# Shaping a minibinder against a Halostella DUF7344 protein

The target is a DUF7344 domain-containing protein from Halostella, possibly just one domain of it: MTVTVGDPNDVFCALSDARRRHVLYYLLEHDDASLDELADVISGWLTVGRGMTTTPHRRNRIRTDLHHVHLPMLADFGFLEYDWESHHVELRDLSDEIHKLLDESLSVERARTTETPSPLRSQGG

The starting binder has 70 residues: MSEEEEIREFLERLLKILRKMLKHAKSETYKAFVLDFVRELLENYGPYFPYLSPEGRRIVRELERELEKA

In silico complex, binder last:
């Protein structure tokens, strides 16, 4: 079954969590990833880019949340395919409008590097 | 495994990922994002770099060169 994301509620839900945003930013440029690659990218971003110190133990929490919550949610919305057994993630074809929105979202993300971030440690997890 | 070794292993993996991200960046916005990420890593984790593997240290030098070019 091919599902194409288009529902604004799903788009807003996807973009409301930093971990989900960074999954999408990575896949837009690289098309696919493993769960472990995404865990490393997201852990790195939260550790080095926000003036916060995160131990490697938090990487395991991020990986677990990606596997059980965020990747399945993004798959249900139609953004990506996630193979639960192999941990392979692959971006689906997204409309030009969604690509543009994600590009703008990343620009906003960069502008916030000197401000209060939306960390994974917030209550949104 | 000790906490220090866990941090080192995390850095080893992150360095490899950052090199890949920068090498394959297609958009200018994403490339700039990755370079911001690299800059923060180099600024905040310098004390760990002497303890990286030879490969990890090579990647650090490669990323430093990429920042200079940007």
């Amino acid at each position: 079954m091919t599902v194409t994301v288009g529902d604004p509620n799903d788009v807003f839900c996807a973009l409301s969590d930093a971990r989900r945003r960074h999954v999408l930013y990575y896949l837009l440029e690289h098309d696919d990833a493993s769960l472990d690659e995404l865990a490393d990218v997201i852990s790195g971003w939260l550790t080095v880019g926000r003036g916060m110190t995160t131990t490697p133990h938090r990487r395991n929490r991020i990986r677990t949340d990606l596997h059980h919550v965020h990747l399945p949610m993004l798959a249900d919305f139609g953004f990506l395919e996630y193979d639960w057994e192999s941990h392979h993630v692959e971006l689906r074809d997204l409309s030009d409008e969604i690509h543009k929105l994600l590009d703008e979202s990343l620009s906003v993300e960069r502008a916030r590097t000197t401000e209060t971030p939306s960390p994974l440690r917030s209550q949104g997890g | 495994m000790s906490e220090e070794e866990e941090i080192r292993e995390f850095l080893e993996r992150l360095l490899k990922i950052l090199r890949k991200m920068l090498k394959h960046a297609k958009s200018e916005t994403y490339k700039a994002f990755v370079l911001d990420f690299v800059r923060e890593l180099l600024e905040n984790y310098g004390p760990y770099f002497p303890y990286l593997s030879p490969e990890g240290r090579r990647i650090v030098r490669e990323l430093e060169r990429e920042l200079e070019k940007a």

The binder lays two helices and their connecting loop across the target. The site includes the target's helical stretches around Tyr25–His30, Glu37–Thr47 and Asp103–Arg110, and its Val48–Thr55 loop. Every structure here, and every gain, loss or neutral effect, is computed rather than measured.

Each design is compared with the template, the best design up to that point. Substitutions always refer to the binder.

## The two binding helices

What is the likely effect of I17K with A32I? A large predicted loss in binding. In helix 1, Ile17 rests against the target's Glu37 and Val41. Lys17 keeps these neighbours, reaches the target's Tyr26 and forms a salt bridge with Glu37, but the binder's Lys20 loses its own bridge to that residue. The charge pair may therefore just be relocated. In helix 2, Ile32 touches the target's Arg110 as alanine does. Either substitution could be responsible.

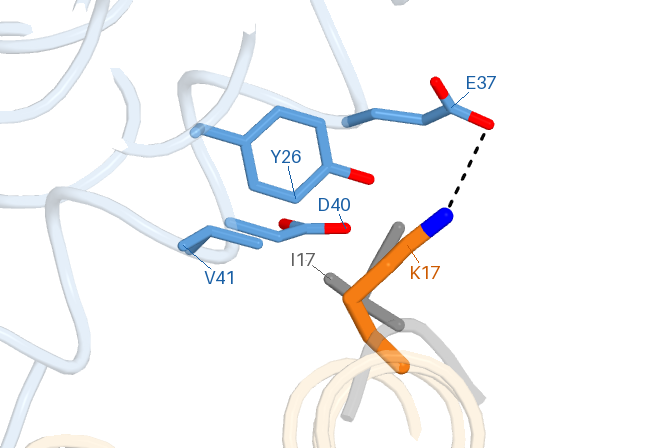
I17K beside the target's Tyr26, Glu37, Asp40 and Val41, with the old side chain gray, the new one orange and target residues blue. Each close-up shows one of several predicted models, with close polar atoms joined by dashes; some don't hold up in repeat predictions, and the text doesn't count them.

Is F10R with Y30F favourable for binding? It is predicted to be very unfavourable. In the template, Phe10 covers the target's Gly44 and Thr47, while Tyr30 lies against its Glu29, His30 and Leu106. The variant has no reliable modelled position on the target, so its contacts cannot be read. A charge may suit the Gly44 patch poorly, but that is conjecture.

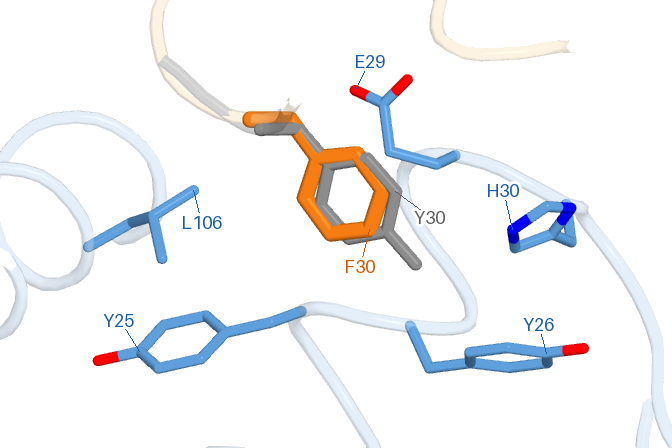
Y30F with the target's Tyr25, Tyr26, Glu29, His30 and Leu106.

Should F10Y with E40Y go forward for affinity maturation? Yes, the pair is predicted to boost binding. Tyr10 retains a ring and adds hydrogen bonds to the target's backbone at Asp40 and Gly44. Where Glu40 only leans on the target's Gly49, Tyr40 lies against its Thr47 and Val48 and hydrogen-bonds to the backbone of Thr47 and Met52. Tyrosine plausibly suits exposed backbone by combining a broad face with a polar tip. The pair shares the credit and enters the template.

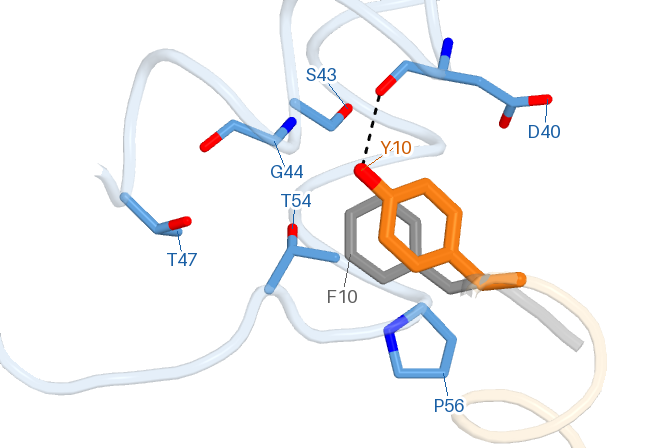
F10Y with the target's Asp40, Ser43, Gly44, Thr47, Thr54 and Pro56.

Does F37H bind more tightly or more loosely than the template? Neither, by prediction. In helix 2, His37 covers the target's Gly44, Trp45 and Val48 just as phenylalanine does, suggesting that a more polar ring can serve here. The template keeps Phe37.

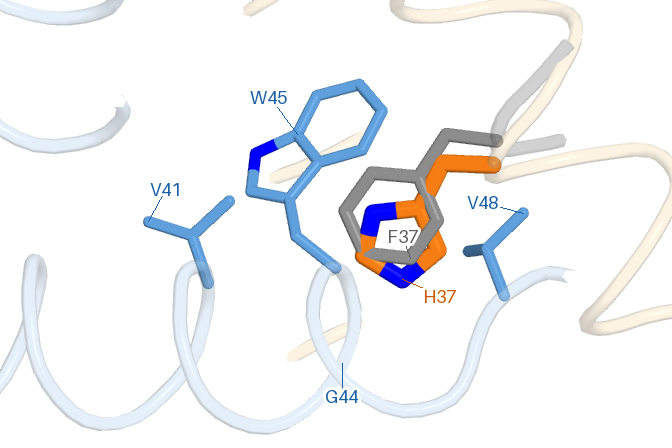
F37H with the target's Val41, Gly44, Trp45 and Val48.

Would R13Q lose grip on the target? Yes, its modelled grip loosens greatly. Arg13 in helix 1 forms a salt bridge with the target's Asp40, whereas the shorter, neutral glutamine hardly reaches it. The bridge appears to outweigh any repulsion from the target's nearby Arg59.

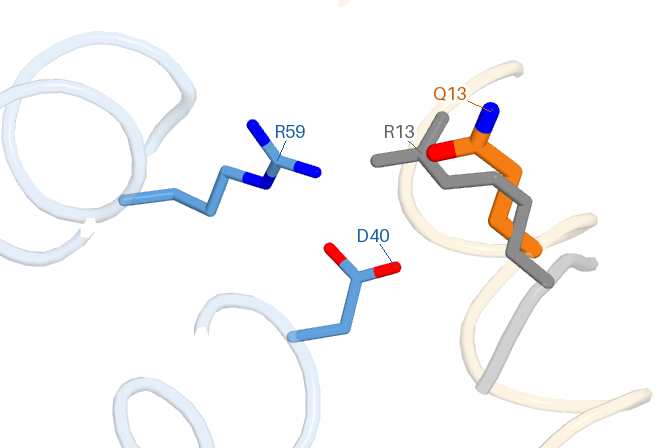
R13Q with the target's Asp40 and Arg59.

## Around the connecting loop

What would you expect H24Q with V38R to do to binding? The prediction is a sharp weakening. At the end of helix 1, His24 only grazes the target's Glu29 and His30, while Gln24 settles against His30 and hydrogen-bonds to it. Position 38 has no lasting target contact as valine or arginine. These contacts leave the loss unexplained, although Arg38 might disturb the binder's own fold.

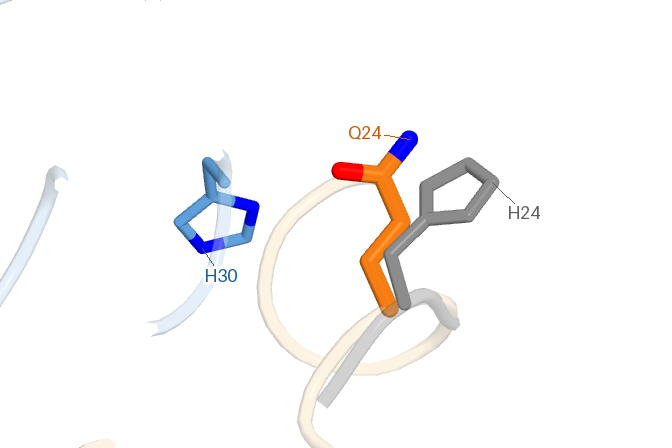
H24Q with the target's His30.

What is the likely effect of A25K with Y48V? A large computed loss. In the loop, Lys25 brushes the target's Glu29 just as alanine does, without forming a salt bridge. Position 48 stays clear of the target in both forms. The binder's Ser27 loses a hydrogen bond to Glu29, but the cause of so large a drop is unclear.

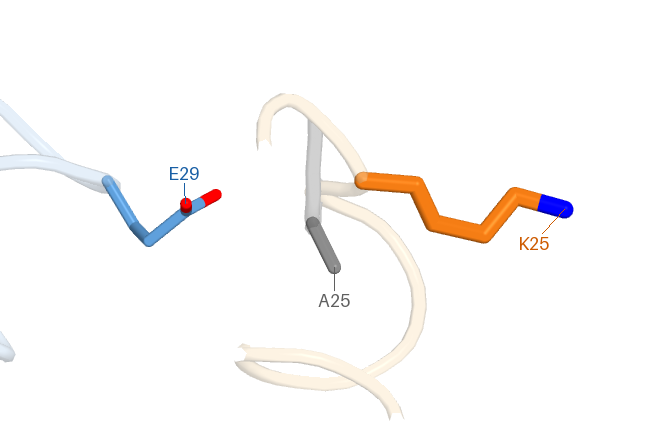
A25K with the target's Glu29.

Is Y30K favourable or unfavourable? It looks neutral in the prediction. Lys30 still lies along the target's Glu29 and Leu106, though it gives up tyrosine's packing and hydrogen bond with the target's His30. The binder's Lys20 and His24 now touch His30, perhaps compensating. The template is unchanged.

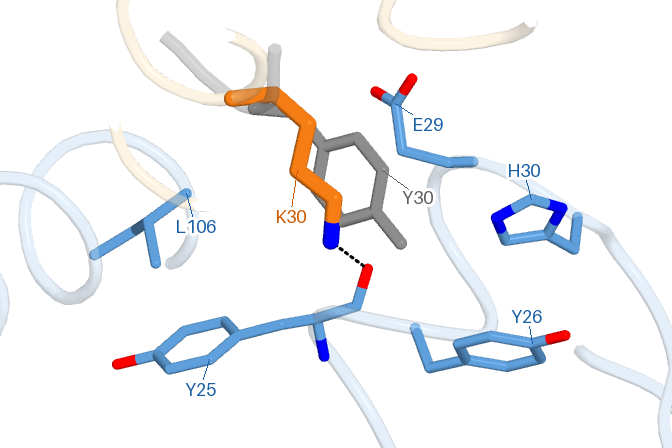
Y30K with the target's Tyr25, Tyr26, Glu29, His30 and Leu106.

## The target's Gly44 patch and adjoining loop

Should F37T go forward? No, it is predicted to undermine binding severely. Phe37 spans the target's Gly44, Trp45 and Val48, but threonine reaches only Val48. Since histidine is tolerated, the size and flatness of a ring probably matter more than strict hydrophobicity.

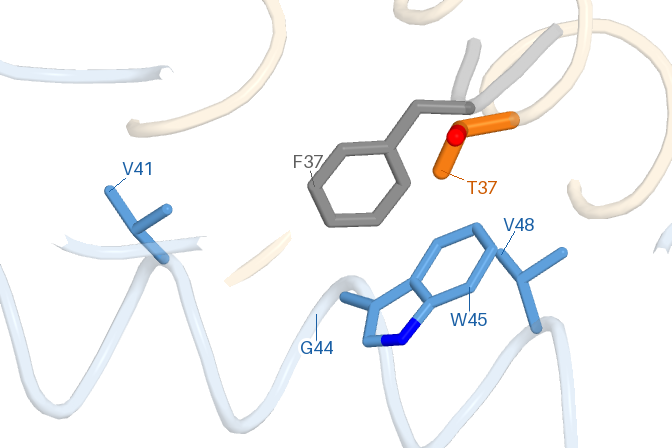
F37T with the target's Val41, Gly44, Trp45 and Val48.

Does Y10F with M21Q bind more tightly or more loosely? Much more loosely, according to the model. Phe10 still fits against the target, but cannot make tyrosine's backbone hydrogen bonds to its Asp40 and Gly44. In helix 1, Met21 touches the target's Tyr26, His30 and Val41, while Gln21 keeps only Tyr26. Lost hydrogen bonding and lost nonpolar packing may both contribute.

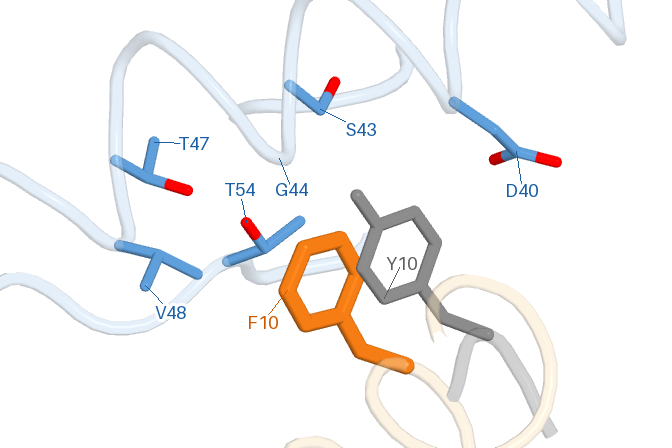
Y10F with the target's Asp40, Ser43, Gly44, Thr47, Val48 and Thr54.

Would L14A with Y48F lose grip? Yes, the expected grip is far weaker. Leu14 only skims the target's Asp40, and neither Ala14 nor either ring at position 48 holds a target contact. However, the binder's Tyr10 loses its hold on Asp40. The pair may alter the internal packing that positions helix 1.

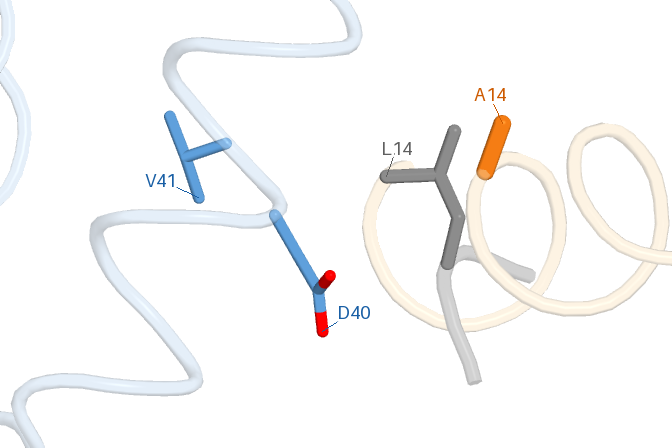
L14A with the target's Asp40 and Val41.

What would you expect Y40V with Y45Q to do? Probably nothing to predicted binding. Val40 gives up tyrosine's backbone hydrogen bonds and touches only the target's Gly49. Gln45 trades contacts with the target's Thr53 and Thr54 for packing on Val48 and a backbone hydrogen bond to Met52. This target loop seems to accept different partners. The template retains both tyrosines.

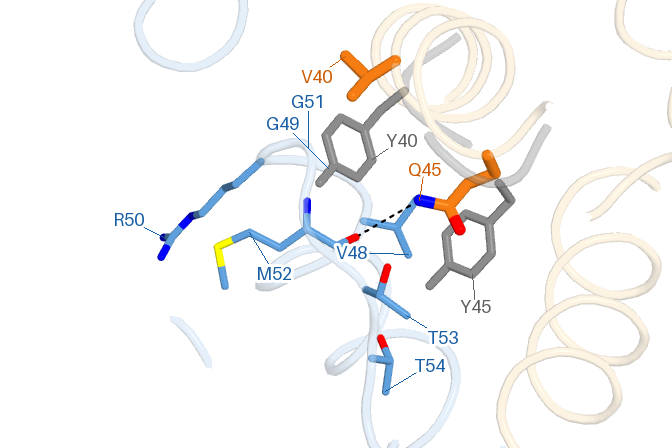
Y40V and Y45Q with the target's loop from Val48 to Thr54.

## The target's His30, Leu106 and their neighbours

What is the likely effect of H24Q with Y30F? A predicted gain in binding. Gln24 rests on the target's His30, which His24 only grazes. Phe30 loses tyrosine's hydrogen bond to His30 but keeps its packing and also reaches the target's Trp45. Both substitutions appeared earlier in poorly scoring pairs, which casts suspicion on their partners there, V38R and F10R. Both enter the template.

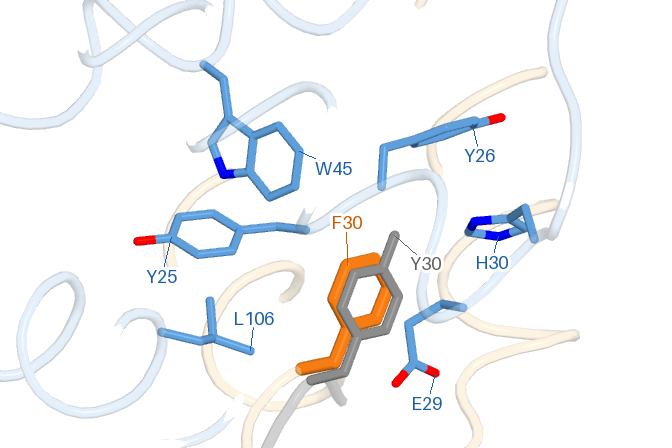
Y30F with the target's Tyr25, Tyr26, Glu29, His30, Trp45 and Leu106.

Is F30Y with Y40D favourable or unfavourable? Neither; computed binding is about the same. Tyr30 keeps phenylalanine's packing and regains the hydrogen bond to the target's His30. The binder's Asp40 touches only the target's Val48, losing tyrosine's backbone hydrogen bonds, while its Asn44 picks one up with Val48. Both positions may be tolerant, or the effects may cancel. The template stands.

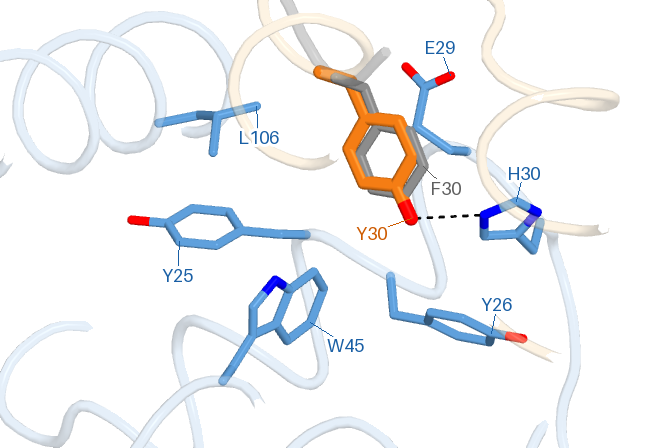
F30Y with the target's Tyr25, Tyr26, Glu29, His30, Trp45 and Leu106.

Should F33A go forward? Yes, it is predicted to improve binding. In helix 2, Phe33 touches the target's His22, Tyr25, Trp45, Leu106, Glu109 and Arg110, and alanine keeps only Leu106 and Arg110. Yet the binder's Ser27 and Thr29 gain hydrogen bonds to the target's Asp103. Removing the ring may let this end of the binder sit better. Ala33 joins the template.

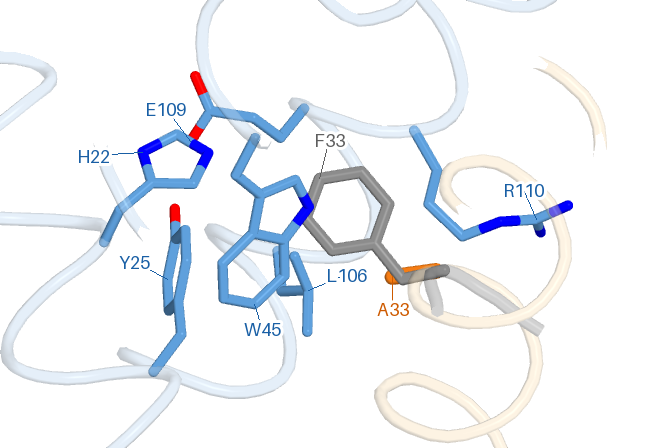
F33A with the target's His22, Tyr25, Trp45, Leu106, Glu109 and Arg110.

Does K26Y bind more tightly or more loosely? It is predicted to bind about as well. Tyr26 in the binder's loop loses lysine's packing against the target's Glu29 but preserves the hydrogen bond from its own backbone, which may be why the side chain matters little. Lys26 stays.

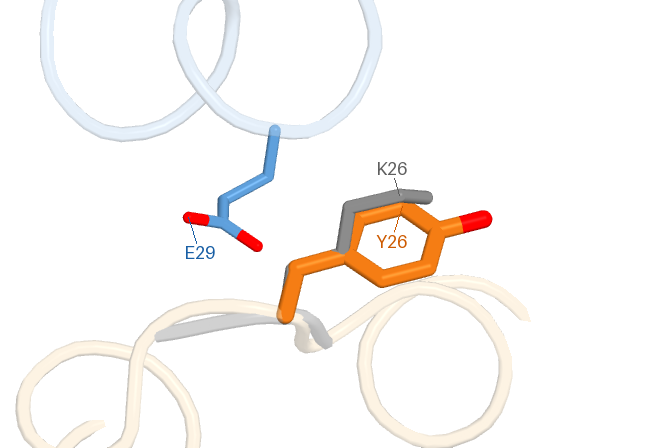
K26Y with the target's Glu29.

## What this target wants from a binder

The best design carries F10Y, H24Q, Y30F, F33A and E40Y. Its modelled interface is confident, and it is predicted to bind far better than the start.

Its sequence is: MSEEEEIREYLERLLKILRKMLKQAKSETFKAAVLDFVRYLLENYGPYFPYLSPEGRRIVRELERELEKA

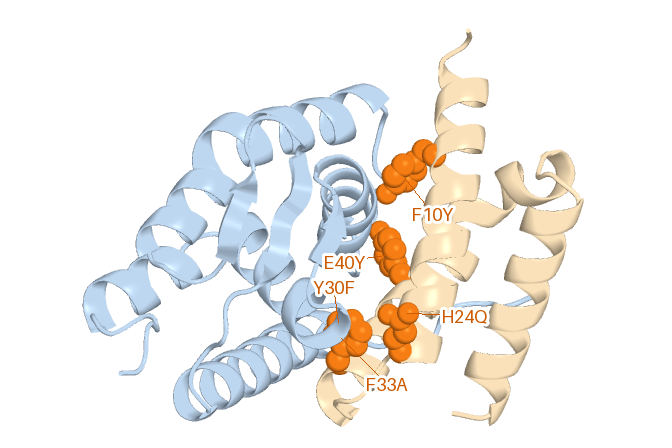
The final complex, with the target pale blue, the binder pale orange and side chains that differ from the start as orange spheres.

The clearest lessons come from single substitutions. The predictions favour arginine at binder position 13 opposite the target's Asp40, a ring at 37 over its Gly44 and Trp45, and a small side chain at 33 beside its Leu106 and Arg110.

On the less direct evidence of pairs, they favour Tyr10 hydrogen-bonding to the target's backbone, nonpolar Ile17 and Met21 over its Val41, and Gln24 with Phe30 around its His30. Binder positions 26, 30, 40 and 45 appear to allow some variety.

The predictions disfavour removing the charge at 13, shrinking 37 to threonine or keeping a bulky ring at 33. They also suggest caution with arginine at 10, and with positions 14, 38 and 48, which have little or no target contact yet were changed only in designs with large predicted losses.